The starting design was an 88-residue minibinder that rested its second and third helices against a bacterial acylphosphatase.

Target sequence: MLKKQFVVYGIVQGVGFRYFTWKKATEIGLNGIVKNQRDGSVYILAEGSASQIDSFRDWLSHGPPSARVDRVEENDYSGTHSFGLFSVEH

Starting binder: MELSESDKEIIRRLLSSDDEEIRLWIREGVPDFIADVDELRERIEEYRETKPEDEVERFARRRLRRLFRNFRRQLRSIRRRLLRRQQQ

Folding the sequences together gives this model.
């Protein structure tokens, strides 16, 4: 099981991005969270298999039609927190 | 900018649907939209603290219009799904 964090830049707040990310992550079967950050980006923590993470990364490169994804930063998550179902944080 | 009474009435009709996709959107999508509206309104007020009123108005109008347009797109998709299910 891998734990990855993503920071998504672009026109990604106020366009339903968190809902569609949650929907996609749940469809794939990932655990984790998605939340808006104060700088206008979206933070995502995803926990799952390598293939689940790969599928999610592919989707994140474009996002939902309502958003414009300019850049995605991906890093390993080094924390010890275990997540249940994928959730939206407000 | 606010949801129209027509939009609210459509959402109320969807509440009785037994379709899983429609129920999911009602339970998760609509509250997410409400949160987006609240967060954007807070950001507009923060913007107002440092910017001239005309810049604030342009920022607010553009962002709110985009937010509501995207929600209405979702609503149309869900309505289309409801109609397709009723034909079956």
């Amino acid at each position: 099981m891998l734990k990855k964090q993503f920071v998504v830049y672009g026109i990604v707040q106020g366009v339903g991005f968190r809902y569609f990310t949650w929907k996609k992550a749940t469809e794939i079967g990932l655990n984790g969270i998605v939340k808006n950050q104060r700088d206008g980006s979206v933070y995502i923590l995803a926990e799952g298999s390598a293939s689940q993470i790969d599928s999610f990364r592919d989707w994140l490169s474009h996002g939902p039609p309502s958003a414009r994804v300019d850049r995605v930063e991906e890093n390993d998550y080094s924390g010890t927190h275990s997540f249940g179902l994928f959730s939206v944080e407000h | 900018m606010e949801l129209s009474e027509s939009d609210k009435e459509i959402i109320r009709r969807l509440l009785s649907s037994d379709d899983e996709e429609i129920r999911l959107w009602i339970r998760e999508g609509v509250p997410d939209f409400i949160a987006d509206v609240d967060e954007l309104r807070e950001r507009i007020e923060e913007y107002r603290e440092t910017k001239p009123e005309d810049e604030v108005e342009r920022f607010a109008r553009r962002r709110l219009r985009r937010l509501f347009r995207n929600f209405r797109r979702q609503l149309r998709s869900i309505r289309r799904r409801l109609l397709r299910r009723q034909q079956q």

Along helix 2, the binder's E21 formed a salt bridge with the target's K23, its D36 and E39 paired with the target's R18, and its W25, E28 and D32 lay against the target's Y19. Helix 3 covered the target's I11, G14, V15, F20 and S66. All structures and changes in binding described here were computed, and none was checked by measurement. Each mutant was compared with the reference, the best design up to that point.

## Mutant 1: S77V

S77V came out far behind in the prediction. The serine, on binder helix 3, had no steady contact with the target, yet with valine the complex could not be modelled reliably. The contacts do not explain the loss.

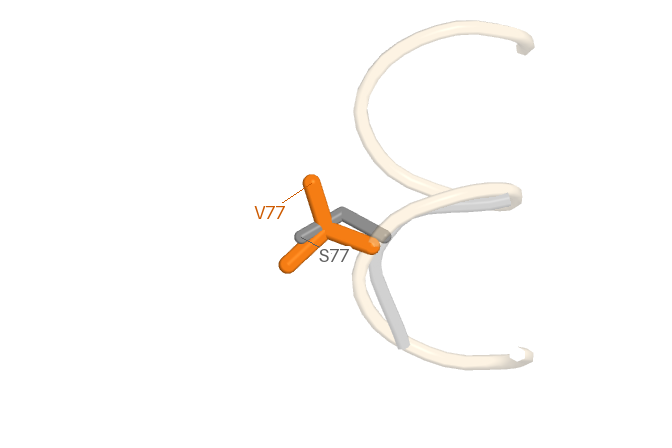
S77V laid onto the earlier pose, with no target residue near enough to draw; close-ups show old side chains in gray, new ones in orange and target residues in blue. Here and below, any dashes link polar atoms that lie close in one sampled model; only those that persist from model to model count as bonds in the text.

## Mutant 2: A35S/F59Y

With A35S/F59Y, predicted binding was sharply reduced. A35 on helix 2 had rested against the target's H90, while F59 on helix 3 had no regular partner. Each mutation added a hydroxyl, but no dependable pose emerged to show what either did.

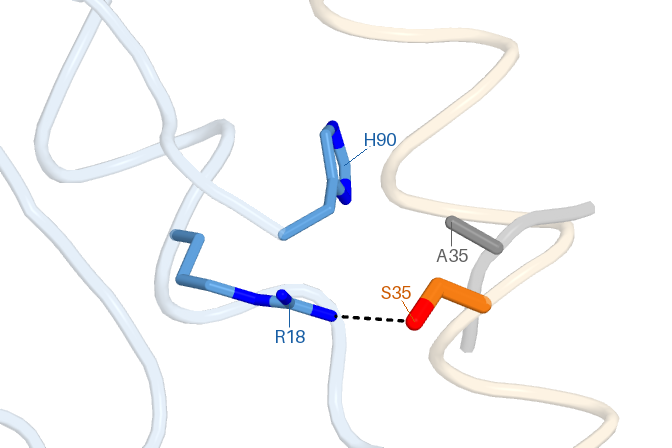
A35S with the target's R18 and H90.

## Mutant 3: I78M

I78M increased predicted affinity and became the reference. Neither side chain at this helix 3 position kept in contact with the target. The more flexible methionine may have suited the binder's own packing, though the interface offered no explanation.

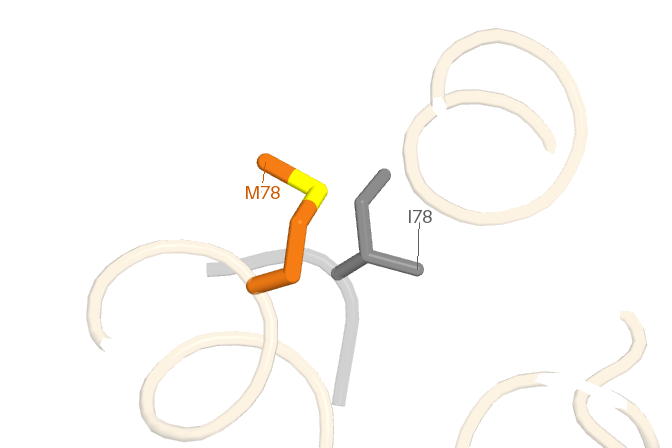
I78M, with no target residue close enough to show.

## Mutant 4: D36S/Q74F

D36S/Q74F was computed to be strongly favorable, and both mutations were kept. On helix 2, D36 gave up its salt bridge with the target's R18, and the smaller serine hydrogen-bonded to the target's N36 and G14 backbone. On helix 3, Q74 had touched the target's F20, whereas phenylalanine packed against its V15 and S66, plausibly a better cover for that partly nonpolar patch.

The pose also shifted. The binder's L24 and W25 gained contact with the target's F20, and its E21 lost the salt bridge to K23. The gain cannot be assigned to either mutation alone.

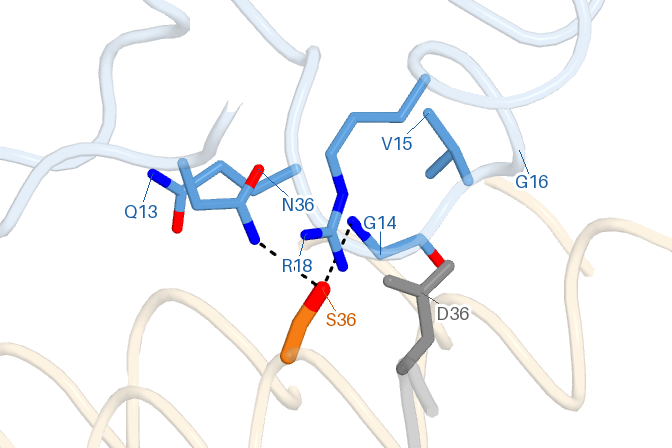
D36S with the target's Q13 to G16, R18 and N36.

## Mutant 5: P31E/F59Y

Predicted binding improved with P31E/F59Y, which was carried forward. In the shifted pose, F59 lay against the target's R38, and tyrosine, with its added hydroxyl, hydrogen-bonded to that residue's backbone. Position 31 made no lasting target contact before or after, although replacing proline may have steadied helix 2. Either mutation could have helped.

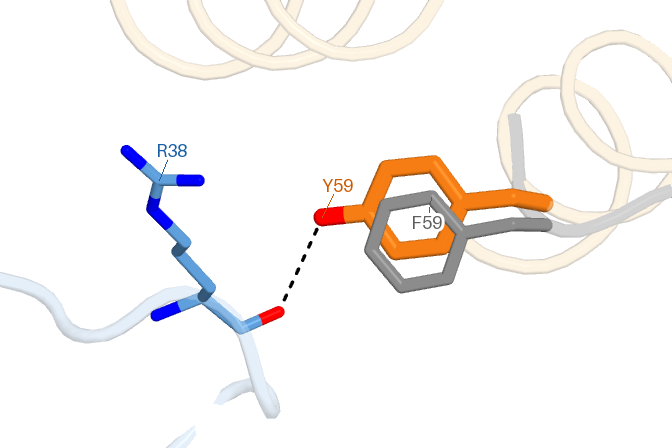
F59Y beside the target's R38.

## Mutant 6: G29V/D32Q

G29V/D32Q caused a large decrease in predicted affinity. On helix 2, G29 had just grazed the target's G14–G16 loop, while D32 hydrogen-bonded to that loop's backbone and formed a salt bridge with the target's R18. The mutant had no trustworthy pose. Valine may have crowded the loop, and neutral glutamine may have been a poor substitute for a carboxylate held between backbone amides and an arginine.

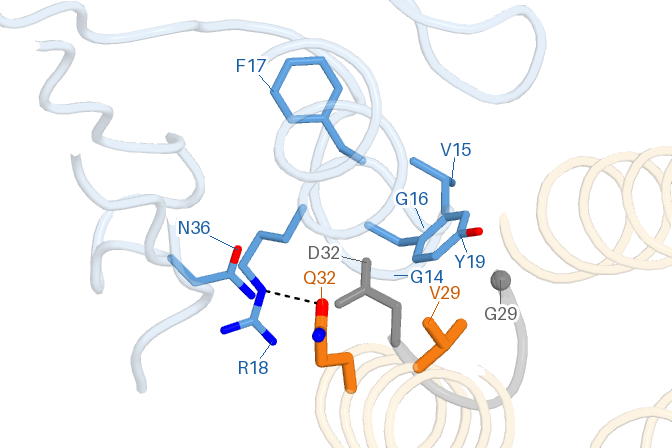
G29V and D32Q with the target's G14 to Y19 and N36.

## Mutant 7: N70A

N70A was computed to be highly unfavorable. The helix 3 asparagine had packed against the target's I11, but alanine only brushed I11, Q13 and V15. Other contacts went too, including the hydrogen bond from the binder's R63 to the target's Q13. Alanine was probably too short to keep the helix seated.

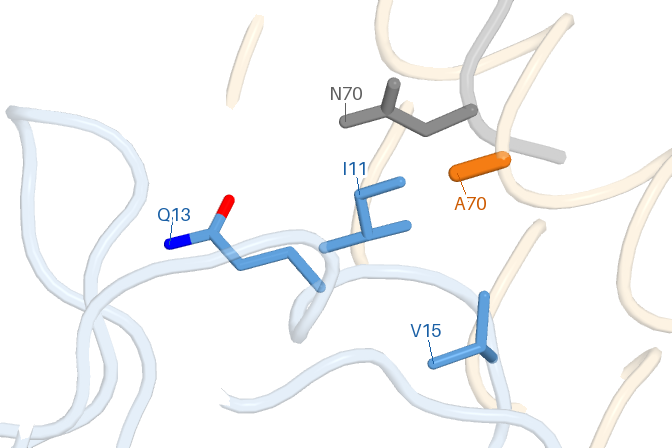
N70A with the target's I11, Q13 and V15.

## Mutant 8: R63Q/L67F

R63Q/L67F, both on helix 3, fell behind in the prediction. R63 had hydrogen-bonded to the target's Q13 and R38 backbone, and the shorter glutamine held neither. Phenylalanine at 67 leaned on Q13 as leucine had. The lost bonds are a plausible cause, but the larger ring may also have contributed.

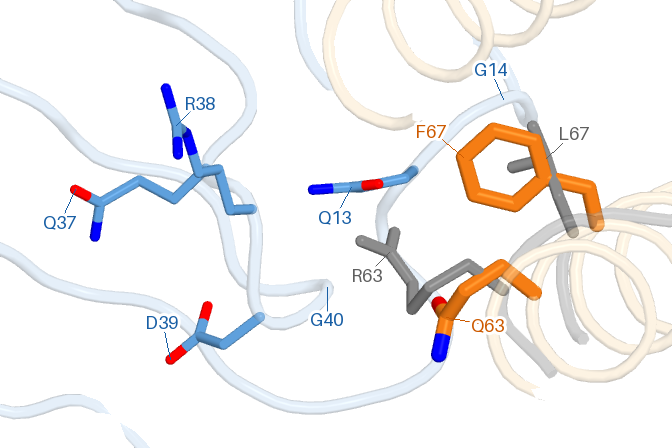
R63Q and L67F with the target's Q13, G14 and Q37 to G40.

## Mutant 9: R43E

R43E left predicted binding essentially unchanged, so arginine stayed. R43 on helix 2 had sat against the target's R38, placing two positive charges together. Glutamate removed that repulsion and kept the packing, but formed no salt bridge. The binder's S36, E39 and R63 each lost a hydrogen bond, perhaps offsetting any benefit.

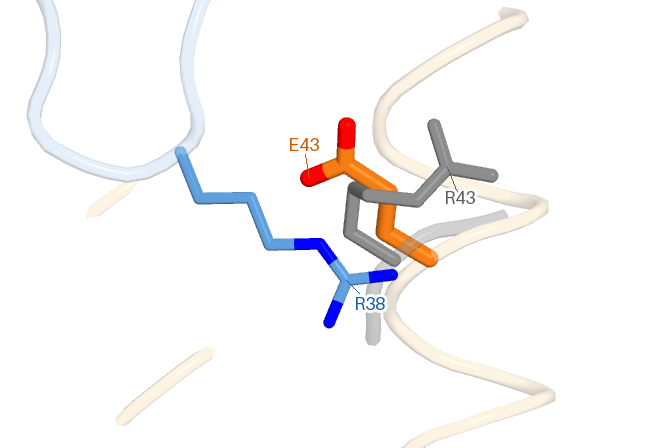
R43E beside the target's R38.

## Mutant 10: A35S

On its own, A35S came out about level in the prediction and was not kept. Alanine and serine both barely reached the target's R18 and H90, and the hydroxyl gained no bond to them. Both mutations of mutant 2 had now been tolerated in later designs, suggesting that its loss depended on their pairing or on the earlier background.

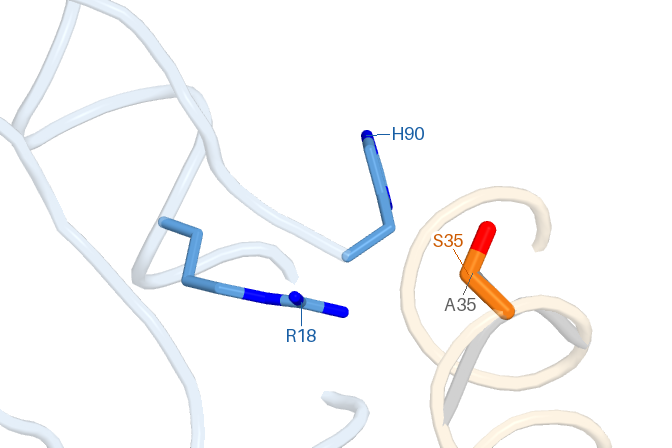
A35S near the target's R18 and H90.

## Mutant 11: W25D

Predicted affinity increased with W25D, making it the reference. The helix 2 tryptophan had packed against the target's F20 and P65. Aspartate still touched F20, and it also packed against and hydrogen-bonded to the target's Y19 and formed a salt bridge with K23. The binder's E21 regained K23, and its N70 bonded to the target's Q13 backbone, though its D32 lost contact with G14. Beside a lysine and a tyrosine, a small acid apparently offered more than a large ring.

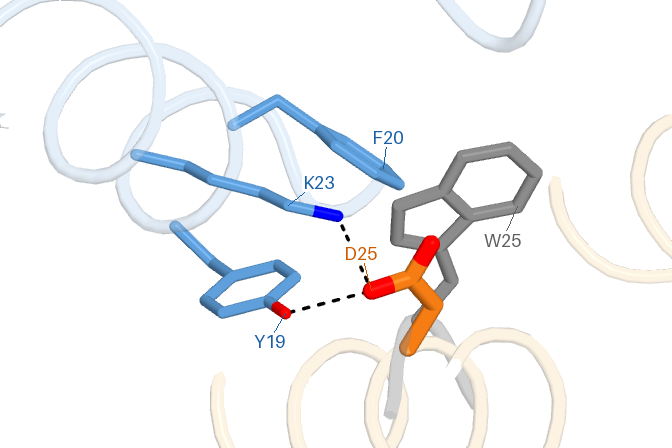
W25D, with the old binder laid onto the new pose, and the target's Y19, F20 and K23.

## Mutant 12: D32Q/E39W

With D32Q/E39W, the design dropped far behind in the prediction. Both helix 2 acids had formed salt bridges with the target's R18. D32 had also bonded to the target's G16 backbone, and E39 to its N36 and H90. No reliable pose remained, plausibly because both charges were gone. D32Q had now appeared in two large losses, but never alone.

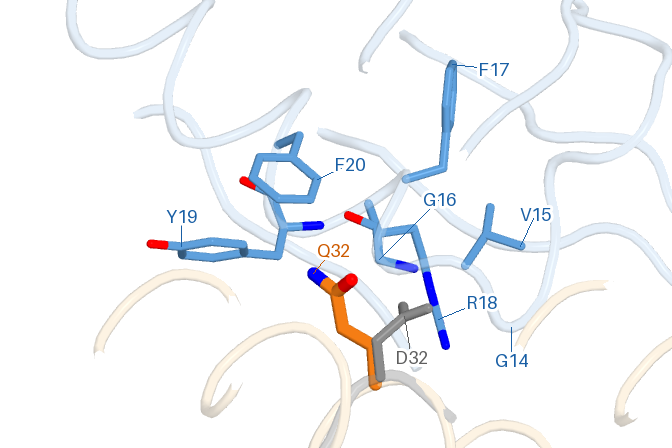
D32Q laid onto the earlier pose, with the target's G14 to F20.

## Mutant 13: L24E

L24E made no real difference to predicted binding, and leucine was retained. By now this helix 2 position only skimmed the target's Y19, with either side chain. It probably lay too near the rim of the interface for charge to matter.

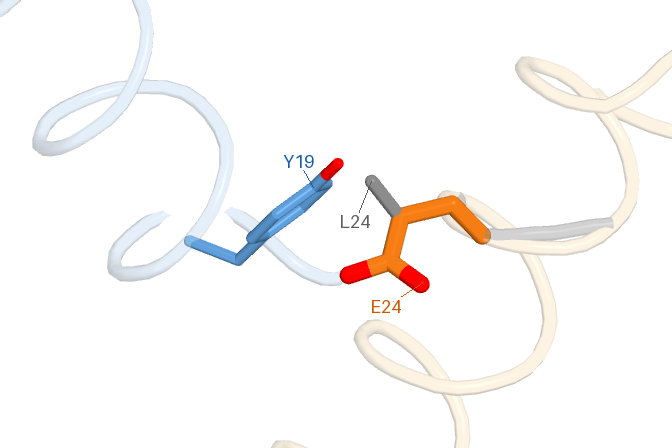
L24E near the target's Y19.

## Mutant 14: N70Y

Predicted binding was reduced by N70Y. Asparagine had packed against the target's I11 and V15 and hydrogen-bonded to its Q13 backbone, whereas tyrosine kept only I11. The binder's nearby L67 also lost touch with Q13. Together with N70A, this suggested a site suited to a medium-sized polar side chain.

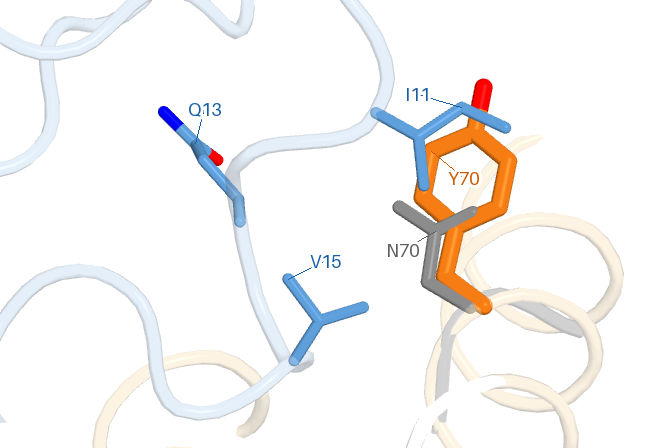
N70Y with the target's I11, Q13 and V15.

## Mutant 15: E28G

E28G came out ahead in the prediction and was carried forward. The helix 2 glutamate had packed against the target's Y19, which glycine hardly touched. Elsewhere, the binder's D32 gained a backbone hydrogen bond with the target's R18, and its R73 met the target's S66, while its E39 and R63 each lost a contact. Removing the side chain may have let the helices settle more favorably.

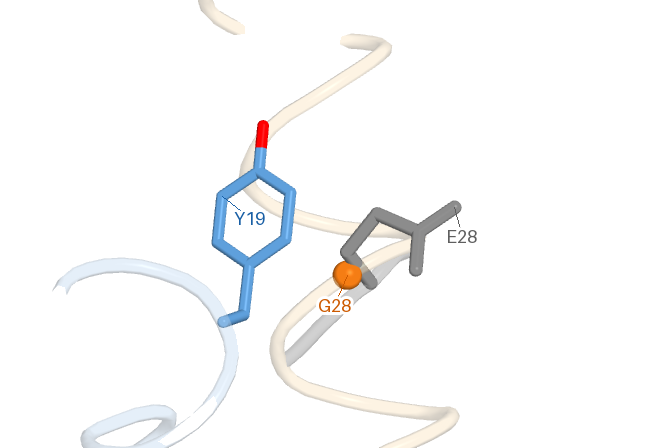
E28G beside the target's Y19.

## Mutant 16: E21Q/F74L

For E21Q/F74L, predicted affinity stayed about the same, and the reference stood. Glutamine at 21 replaced the salt bridge to the target's K23 with a hydrogen bond. Leucine at 74 kept the target's V15 and S66 but lost its F20. Each retained part of its role, which may explain the tolerance.

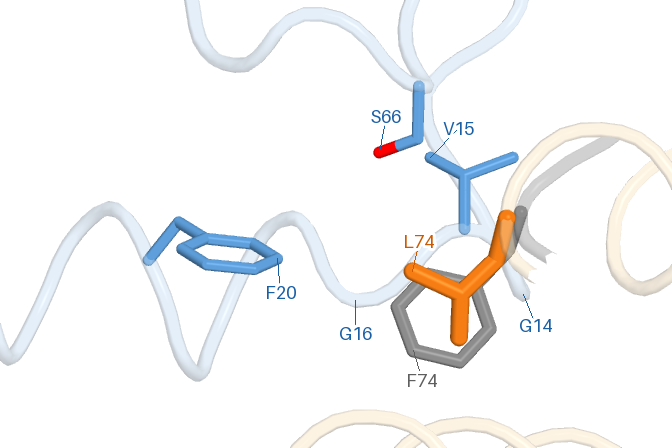
F74L with the target's G14 to G16, F20 and S66.

## What the target wants

The best design was mutant 15, carrying W25D/E28G/P31E/D36S/F59Y/Q74F/I78M. Its interface was modelled with confidence, and its predicted binding was greatly improved over the start.

Final binder: MELSESDKEIIRRLLSSDDEEIRLDIRGGVEDFIASVDELRERIEEYRETKPEDEVERYARRRLRRLFRNFRRFLRSMRRRLLRRQQQ

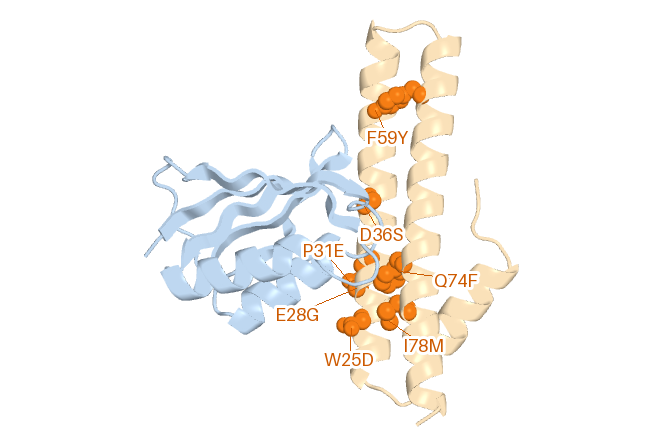
The final complex, with the target in pale blue, the binder in pale orange and side chains that differ from the start as orange spheres.

On helix 2, the predictions favor acids facing the target's positive charges. The binder's D32 and E39 met the target's R18, with D32 also bonding to the G16 backbone. Its D25 and E21 met the target's K23, and its E46 met R38. Small residues suited the space between: glycine at 28 beside the target's Y19, and serine at 36 bonded to the target's R18 and N36.

On helix 3, the predictions favor asparagine at 70, fitted against the target's I11, Q13 and V15, and a hydrophobic side chain at 74 over the target's V15 and S66. Binder positions 24, 35 and 43 tolerated the substitutions tried.

The predictions argue against alanine or tyrosine at binder position 70 and, in the starting design at least, valine at 77. Bulk at 29, loss of the acids at 32 and 39, and R63Q/L67F also look risky, although these mutations were only tried in pairs.